User: The target is a DUF433 domain-containing protein from Trichocoleus, possibly just one domain of it: MTEIRELLNQYTELSLEVTGKVRVFKGTLVSAWFVLTLIEVGWSQEDIAKNYTSIQPEAIAALYEWCENQQNLKHALDVLRQGN

The starting binder is a nanobody: QVQLVESGGGLVQAGGSLRLSCAASGNIARFHIMGWYRQTPGSQRELVATIFSGPKGSAGNTNYVDSVKGRFTISGDNAKNTVYLQMSSLKPEDTAVYYCNLEQLNEFRSSPINYWGQGTQVTVSS

Predicted starting complex, target first:
Amino acid sequence: MTEIRELLNQYTELSLEVTGKVRVFKGTLVSAWFVLTLIEVGWSQEDIAKNYTSIQPEAIAALYEWCENQQNLKHALDVLRQGN
Amino acid sequence: QVQLVESGGGLVQAGGSLRLSCAASGNIARFHIMGWYRQTPGSQRELVATIFSGPKGSAGNTNYVDSVKGRFTISGDNAKNTVYLQMSSLKPEDTAVYYCNLEQLNEFRSSPINYWGQGTQVTVSS
């Protein structure tokens, strides 16, 4: 099991309130996949935190640390794209 | 639905320039990525360049495949939902069909919706 699944278990949960299954940050309706897409297109940690104040800052920080490696970023996007 | 209208392809000598345009119309999401892919016969489409669009000043982040860095520039006109690919210092290796792509994002979904143009031929003669 990779570290990404541990991060997701700690900071995210599956939501059935949005159409279909979507993994969202705990306490929010914001898609983890979407936030990773913002990281991929070059948003800073500060920009995400400023625009999505409901997400735990430590969740954002953990994702940025994981995604310093481009292969990790692509892997996380693939995992989340399927609603996992 | 989203419709993409491409223009600007053609035949050009090596070292020359071309400018591709792609205008998007229809129900376009606030967060989207537009870009250009290219394809030669017998190969998969390859990413050339992308540009991200979002609300207000969050737009403009670009990415390029290494083989075109310094020679191609992608830019956008948010008011017209149009992106441009300025191709300079063209090489015979750049010969391909260039496809416009629009990838719609939704902050509450785990997958994008993709739209493709019909493609425009770029031929670079030596």
């Amino acid at each position: 099991m990779t570290e990404i699944r541990e991060l997701l278990n700690q900071y995210t949960e599956l939501s059935l309130e949005v159409t279909g299954k979507v993994r969202v940050f705990k306490g929010t309706l914001v898609s983890a996949w979407f936030v990773l897409t913002l990281i991929e297109v070059g948003w800073s940690q500060e920009d995400i935190a400023k625009n999505y104040t409901s997400i735990q800052p430590e969740a954002i920080a953990a994702l940025y640390e994981w995604c310093e490696n481009q292969q990790n970023l692509k892997h996380a996007l693939d995992v989340l794209r399927q609603g996992n | 639905q989203v419709q993409l209208v491409e223009s600007g392809g053609g035949l050009v000598q090596a070292g020359g320039s071309l400018r591709l345009s792609c205008a998007a119309s229809g129900n376009i999401a606030r967060f989207h990525i537009m870009g250009w892919y290219r394809q030669t016969p017998g190969s998969q489409r390859e990413l050339v360049a992308t540009i991200f669009s979002g609300p207000k000043g969050s737009a403009g982040n670009t990415n390029y495949v290494d083989s075109v860095k310094g020679r191609f520039t992608i830019s956008g006109d948010n008011a017209k939902n149009t992106v441009y690919l300025q191709m300079s210092s063209l090489k015979p290796e750049d010969t391909a069909v260039y496809y416009c792509n629009l990838e719609q994002l939704n902050e509450f979904r785990s997958s994008p919706i993709n739209y493709w143009g019909q493609g425009t031929q770029v031929t670079v003669s030596s």

How does it sit on the target?

Reply: Numbering each chain sequentially, the binder's CDR3 lays Leu105 against target Trp33, Phe34 and Thr37, while its Glu107 and Arg109 form backbone hydrogen bonds to target Ser31. CDR1 and CDR2 cover a hydrophobic patch of target Phe34, Leu38, Val41 and Trp43. All structures and outcomes here come from computation, not measurement.

User: What does Ser110Ala do?

Reply: Predicted affinity falls sharply. This CDR3 serine rests against target Trp33, and with alanine the binder cannot be placed reliably, leaving the cause unclear.

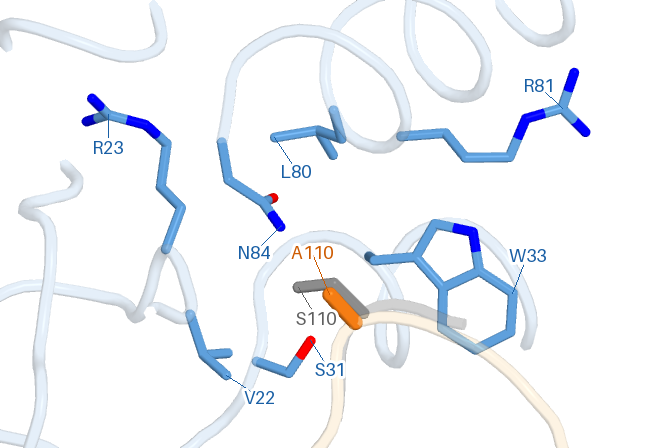
Ser110Ala near target Ser31 and Trp33, with the old side chain gray, the new one orange and target residues blue. Only one of the repeated predictions is pictured each time, with dashes for its possible hydrogen bonds; some don't hold up in repeat predictions, and the text doesn't count them.

User: And Phe52Val?

Reply: Predicted affinity falls. In CDR2, Phe52 spans target Leu38, Val41 and Trp43, whereas valine reaches only Val41. Binder Pro55 picks up Trp43, apparently without making up the loss.

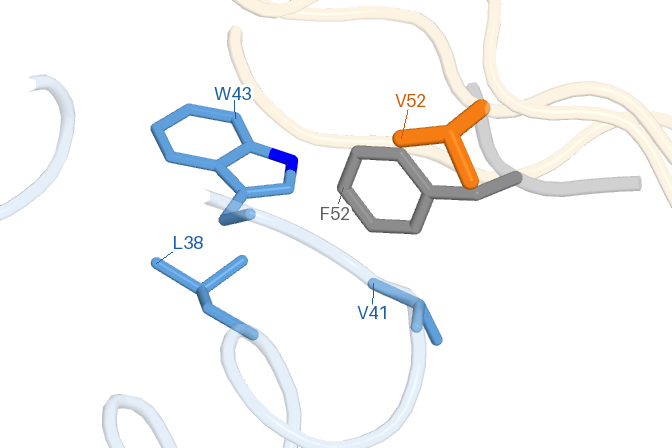
Phe52Val beside target Leu38, Val41 and Trp43.

User: What about Ser58Val + Ser111Gly?

Reply: Predicted affinity rises, making this the parent sequence. Position 58 in CDR2 gives up a faint contact with target Trp43, and 111 in CDR3 goes from grazing target Trp33 and Arg81 to grazing Trp33 alone. These contacts don't explain the gain.

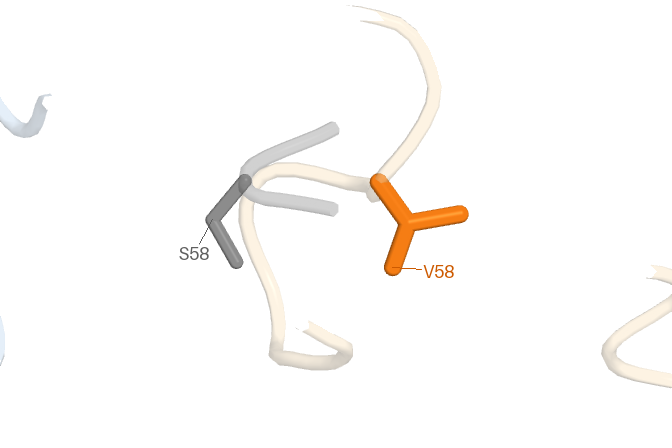
Ser58Val, with the old binder laid onto the new pose and no target residue close enough to draw.

User: How does Phe31Asn + Lys56Arg fare?

Reply: There is a large fall in predicted affinity, and no dependable pose. Phe31 in CDR1 lies against target Phe34, while Lys56 in CDR2 has no lasting contact. Losing the aromatic pairing is a plausible cause, though the mutations aren't separated.

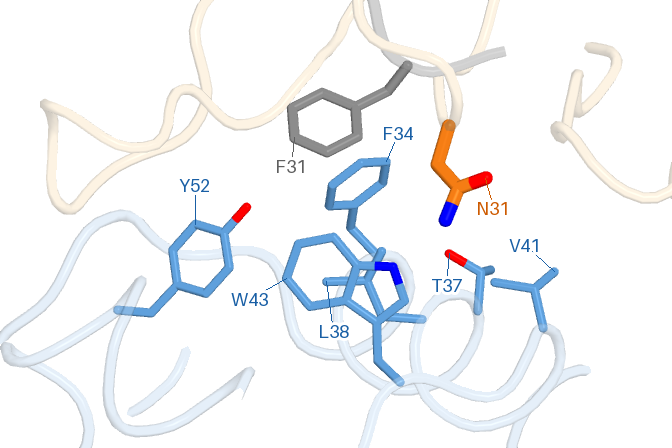
Phe31Asn near target Phe34, Leu38 and Trp43.

User: Pro112Ala?

Reply: Predicted affinity rises, and the parent sequence takes on Ala112. Both residues sit against target Trp33, so the contacts offer no explanation. Removing proline's ring may let CDR3 settle more comfortably.

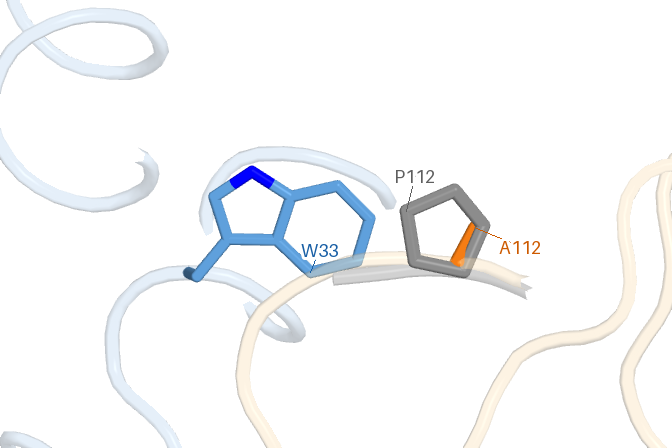
Pro112Ala beside target Trp33.

User: What happens with Phe52Asp + Ser110Ala?

Reply: Predicted affinity rises again, and both mutations carry forward. Asp52 loses target Leu38 but keeps Val41 and hydrogen-bonds to Trp43, whose indole NH suits a carboxylate. Ala110 stays against target Trp33. Binder Phe31 and Pro55 gain contact with Trp43 as Val58 loses it, and binder Asn61 loses a hydrogen bond to target Gly42. Since Ser110Ala alone fares badly in the starting design, its effect seems to depend on context.

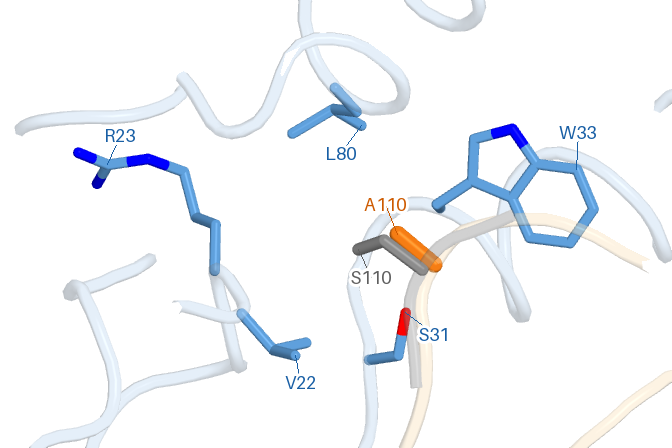
Ser110Ala near target Val22, Ser31 and Trp33.

User: And Gly111Phe?

Reply: Predicted affinity falls steeply. Gly111 only skims target Trp33 and Arg81, and the variant's placement is uncertain. A bulky ring may not fit this part of the loop.

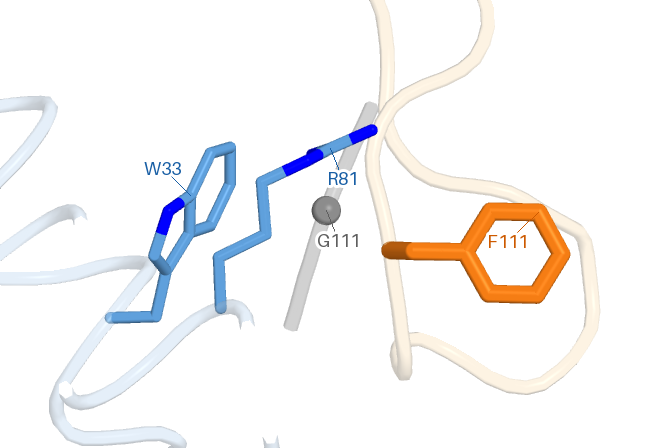
Gly111Phe laid onto the earlier pose, beside target Trp33 and Arg81.

User: What does Phe108Ser do?

Reply: It brings a large fall in predicted affinity. Phe108 in CDR3 covers target Leu29, a hydrophobic contact that a small polar serine probably cannot replace. No trustworthy pose emerges.

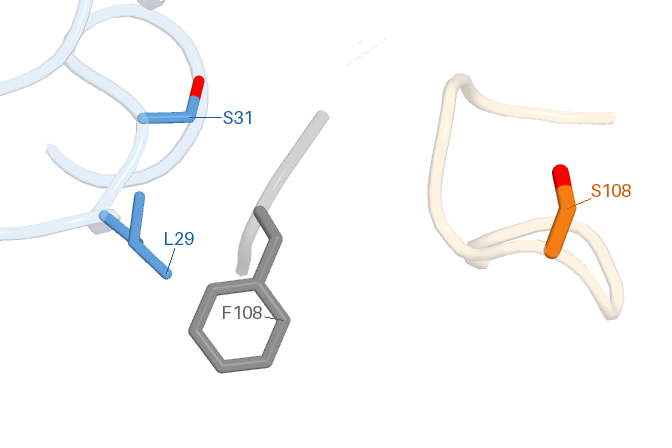
Phe108Ser laid onto the earlier pose, near target Leu29 and Ser31.

User: Pro55Gln?

Reply: Predicted affinity falls far below that of the parent sequence. Pro55 nestles against target Trp43 and Asp47, while the glutamine variant has no clear placement. Proline may both shape CDR2 and offer the tryptophan a compact nonpolar surface.

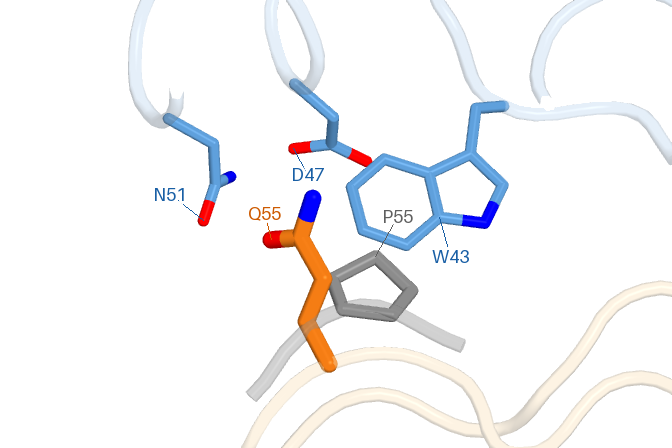
Pro55Gln laid onto the earlier pose, near target Trp43, Asp47 and Asn51.

User: How about Phe31Asn + Ile113Tyr?

Reply: Predicted affinity falls heavily, with the pose unresolved. Phe31 now meets target Phe34 and Trp43, whereas Ile113 in CDR3 makes no consistent contact. Suspicion again rests on the lost ring.

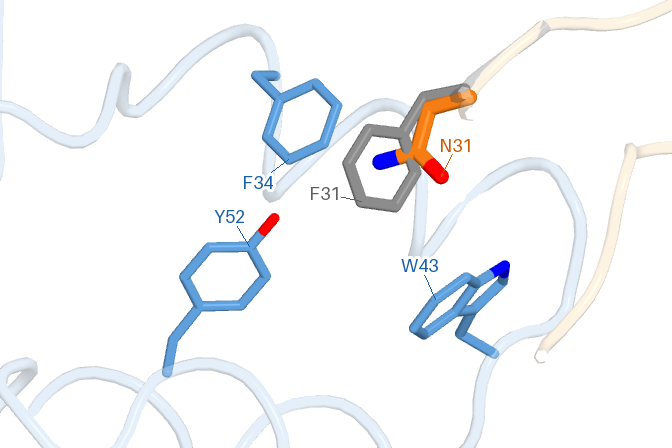
Phe31Asn laid onto the earlier pose, near target Phe34, Trp43 and Tyr52.

User: And Phe31Gln + Ala110Thr?

Reply: The fall in predicted affinity is again large, and the complex is uncertain. Another amide replaces the ring facing target Phe34 and Trp43, while threonine adds a branch beside target Trp33. Either could be responsible.

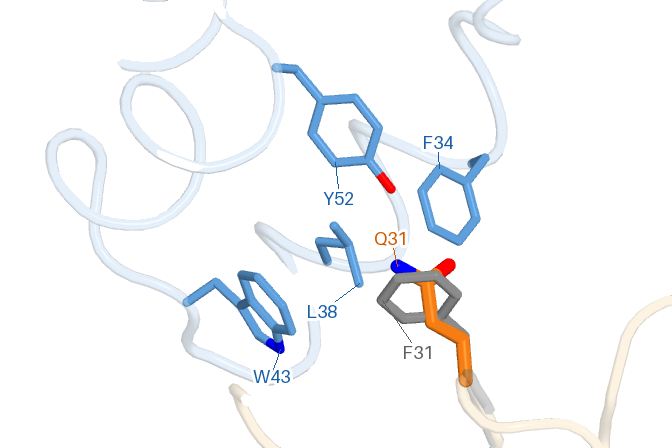
Phe31Gln laid onto the earlier pose, near target Phe34, Leu38 and Trp43.

User: What about Glu103Lys + Gly111Ser?

Reply: Predicted affinity holds about level, so the parent sequence stays. In CDR3, Glu103 brushes target Trp33 and lysine makes no steady contact. Ser111 still grazes Trp33, though no longer target Arg81. Such marginal contacts seem to matter little.

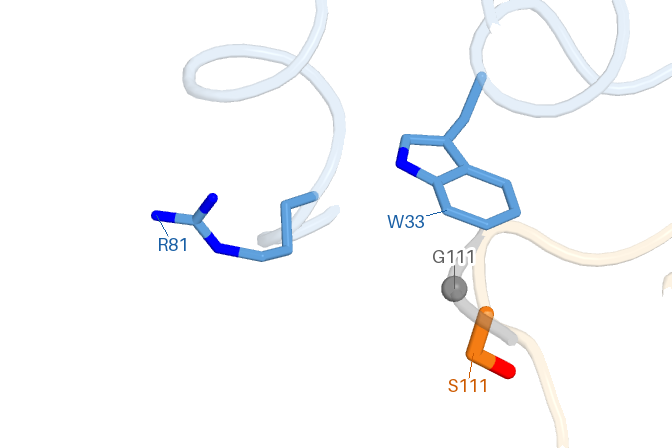
Gly111Ser beside target Trp33 and Arg81.

User: Gly54Lys + Phe108Val?

Reply: Predicted affinity falls sharply, without a reliable pose. Gly54 in CDR2 skims target Trp43, where lysine might crowd the loop, and valine may be too short to cover target Leu29 as Phe108 does. This trial cannot distinguish the two.

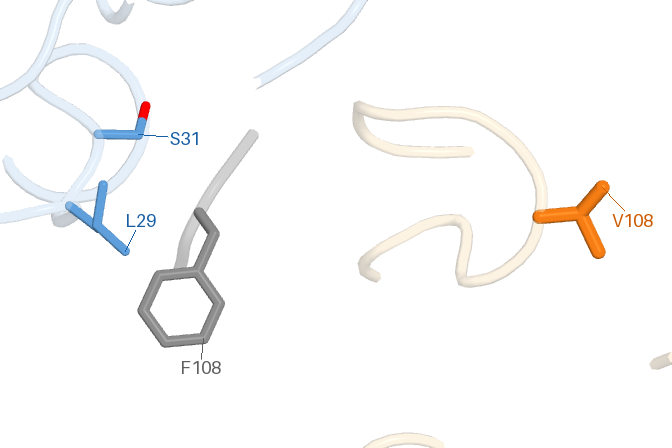
Phe108Val laid onto the earlier pose, near target Leu29 and Ser31.

User: What does Asp52Phe + Gly111Ser give?

Reply: A fall in predicted affinity. Phe52 regains target Leu38 but trades the Trp43 hydrogen bond for packing. Binder Val58 replaces Pro55 against Trp43, Leu105 leaves target Thr37, and framework Asn63 loses its hydrogen bond to target Val41. Ser111 just grazes target Trp33 and appears harmless alongside Glu103Lys, so losing Asp52 is the likelier cause.

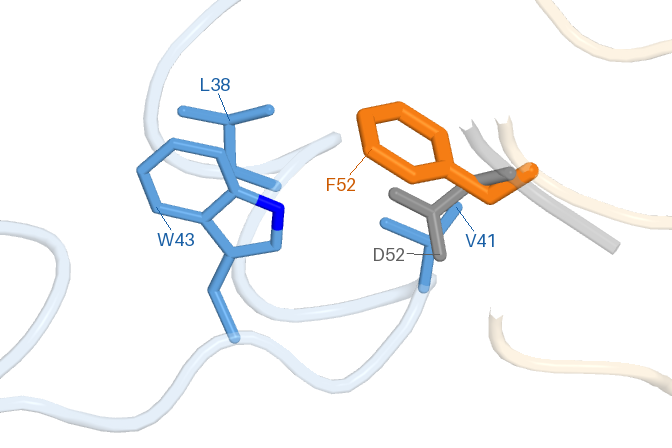
Asp52Phe beside target Leu38, Val41 and Trp43.

User: And Gly54Asn + Pro55Phe?

Reply: Predicted affinity falls a long way. Position 54 loses its light touch on target Trp43, and Phe55 keeps Trp43 but not target Asp47. Binder Phe31 also loses Trp43. The original glycine and proline may support a turn that these replacements distort.

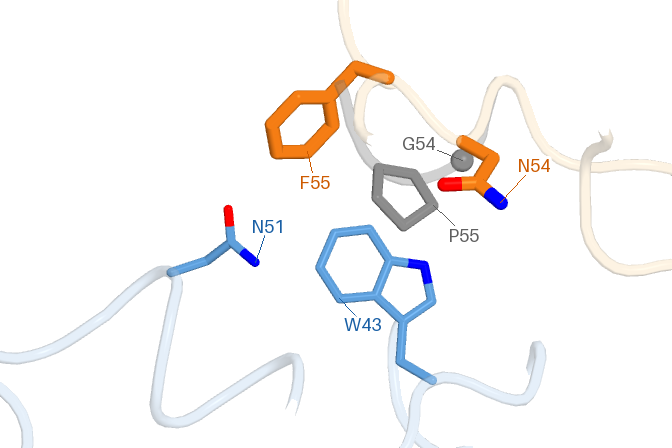
Gly54Asn + Pro55Phe near target Trp43 and Asn51, with the old binder laid onto the new pose.

User: How does Gly111Glu fare?

Reply: Predicted affinity is essentially unchanged, and the parent sequence keeps glycine. Glutamate brushes target Trp33 and loses the faint contact with Arg81. With serine also tolerated, phenylalanine's trouble here looks more like bulk than a need for glycine.

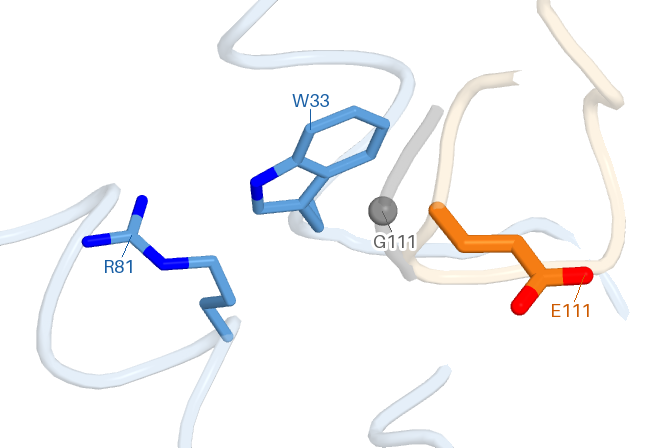
Gly111Glu beside target Trp33 and Arg81.

User: Asn106Leu?

Reply: Predicted affinity falls steeply. Either residue at this CDR3 position only skims target Phe34. Elsewhere, binder Glu107 gains packing against target Tyr52, and Asn63 loses its hydrogen bond to target Val41. These modest shifts don't readily explain so large an effect.

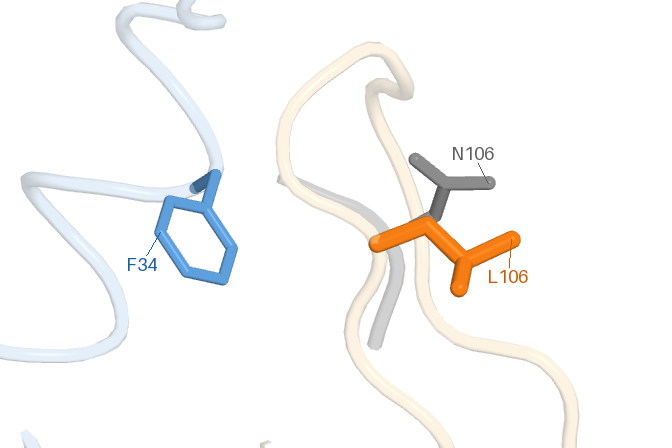
Asn106Leu beside target Phe34.

User: What about Glu107Phe + Arg109Val?

Reply: There is a large fall in predicted affinity, with no convincing placement. Both original residues bond to target Ser31 through their backbones, and Glu107 also lies against target Phe34 and hydrogen-bonds to Tyr52. Phenylalanine's side chain cannot make that bond, and either mutation could disturb the backbone alignment.

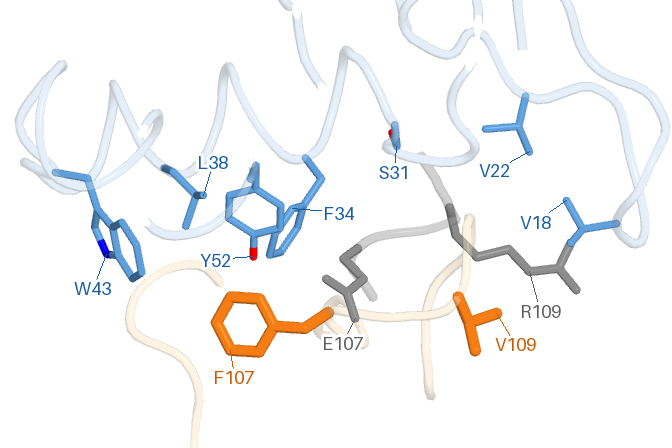
Glu107Phe + Arg109Val near target Ser31, Phe34 and Tyr52.

User: Which design comes out best overall?

Reply: The one carrying Phe52Asp + Ser58Val + Ser110Ala + Ser111Gly + Pro112Ala, with a confidently modelled interface and predicted affinity far above the start: QVQLVESGGGLVQAGGSLRLSCAASGNIARFHIMGWYRQTPGSQRELVATIDSGPKGVAGNTNYVDSVKGRFTISGDNAKNTVYLQMSSLKPEDTAVYYCNLEQLNEFRAGAINYWGQGTQVTVSS

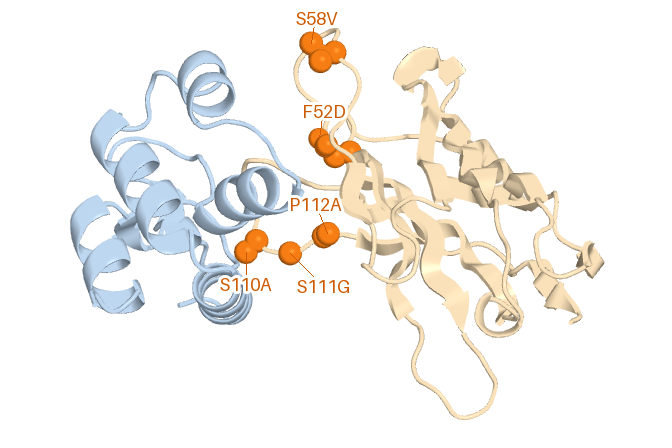
The final complex, with the target pale blue, the binder pale orange and side chains that differ from the start as orange spheres.

User: So what does this target want from a binder?

Reply: The predictions favor nonpolar cover for its exposed hydrophobic residues: aromatic Phe31 against target Phe34 and Trp43, Phe108 on target Leu29, Ile33 on target Val41, and Leu105 across target Trp33, Phe34 and Thr37. Compact Pro55 suits target Trp43 and Asp47, and small residues at 110 and 112 suit the loop beside target Trp33, although Ala110 depends on context.

They also favor well-placed hydrogen bonds, from binder Asp52 to target Trp43, Glu107 to Tyr52, Asn63 to the Val41 backbone, and the CDR3 backbone to Ser31. The roles of Ile33, Asn63 and Leu105 rest on modelled contacts alone.

Binder position 111 accepts glycine, serine or glutamate. The predictions argue against a bulky ring there, leucine at 106, replacing Pro55, or removing the rings at 31 and 108, though the evidence at 31 comes only from paired mutations.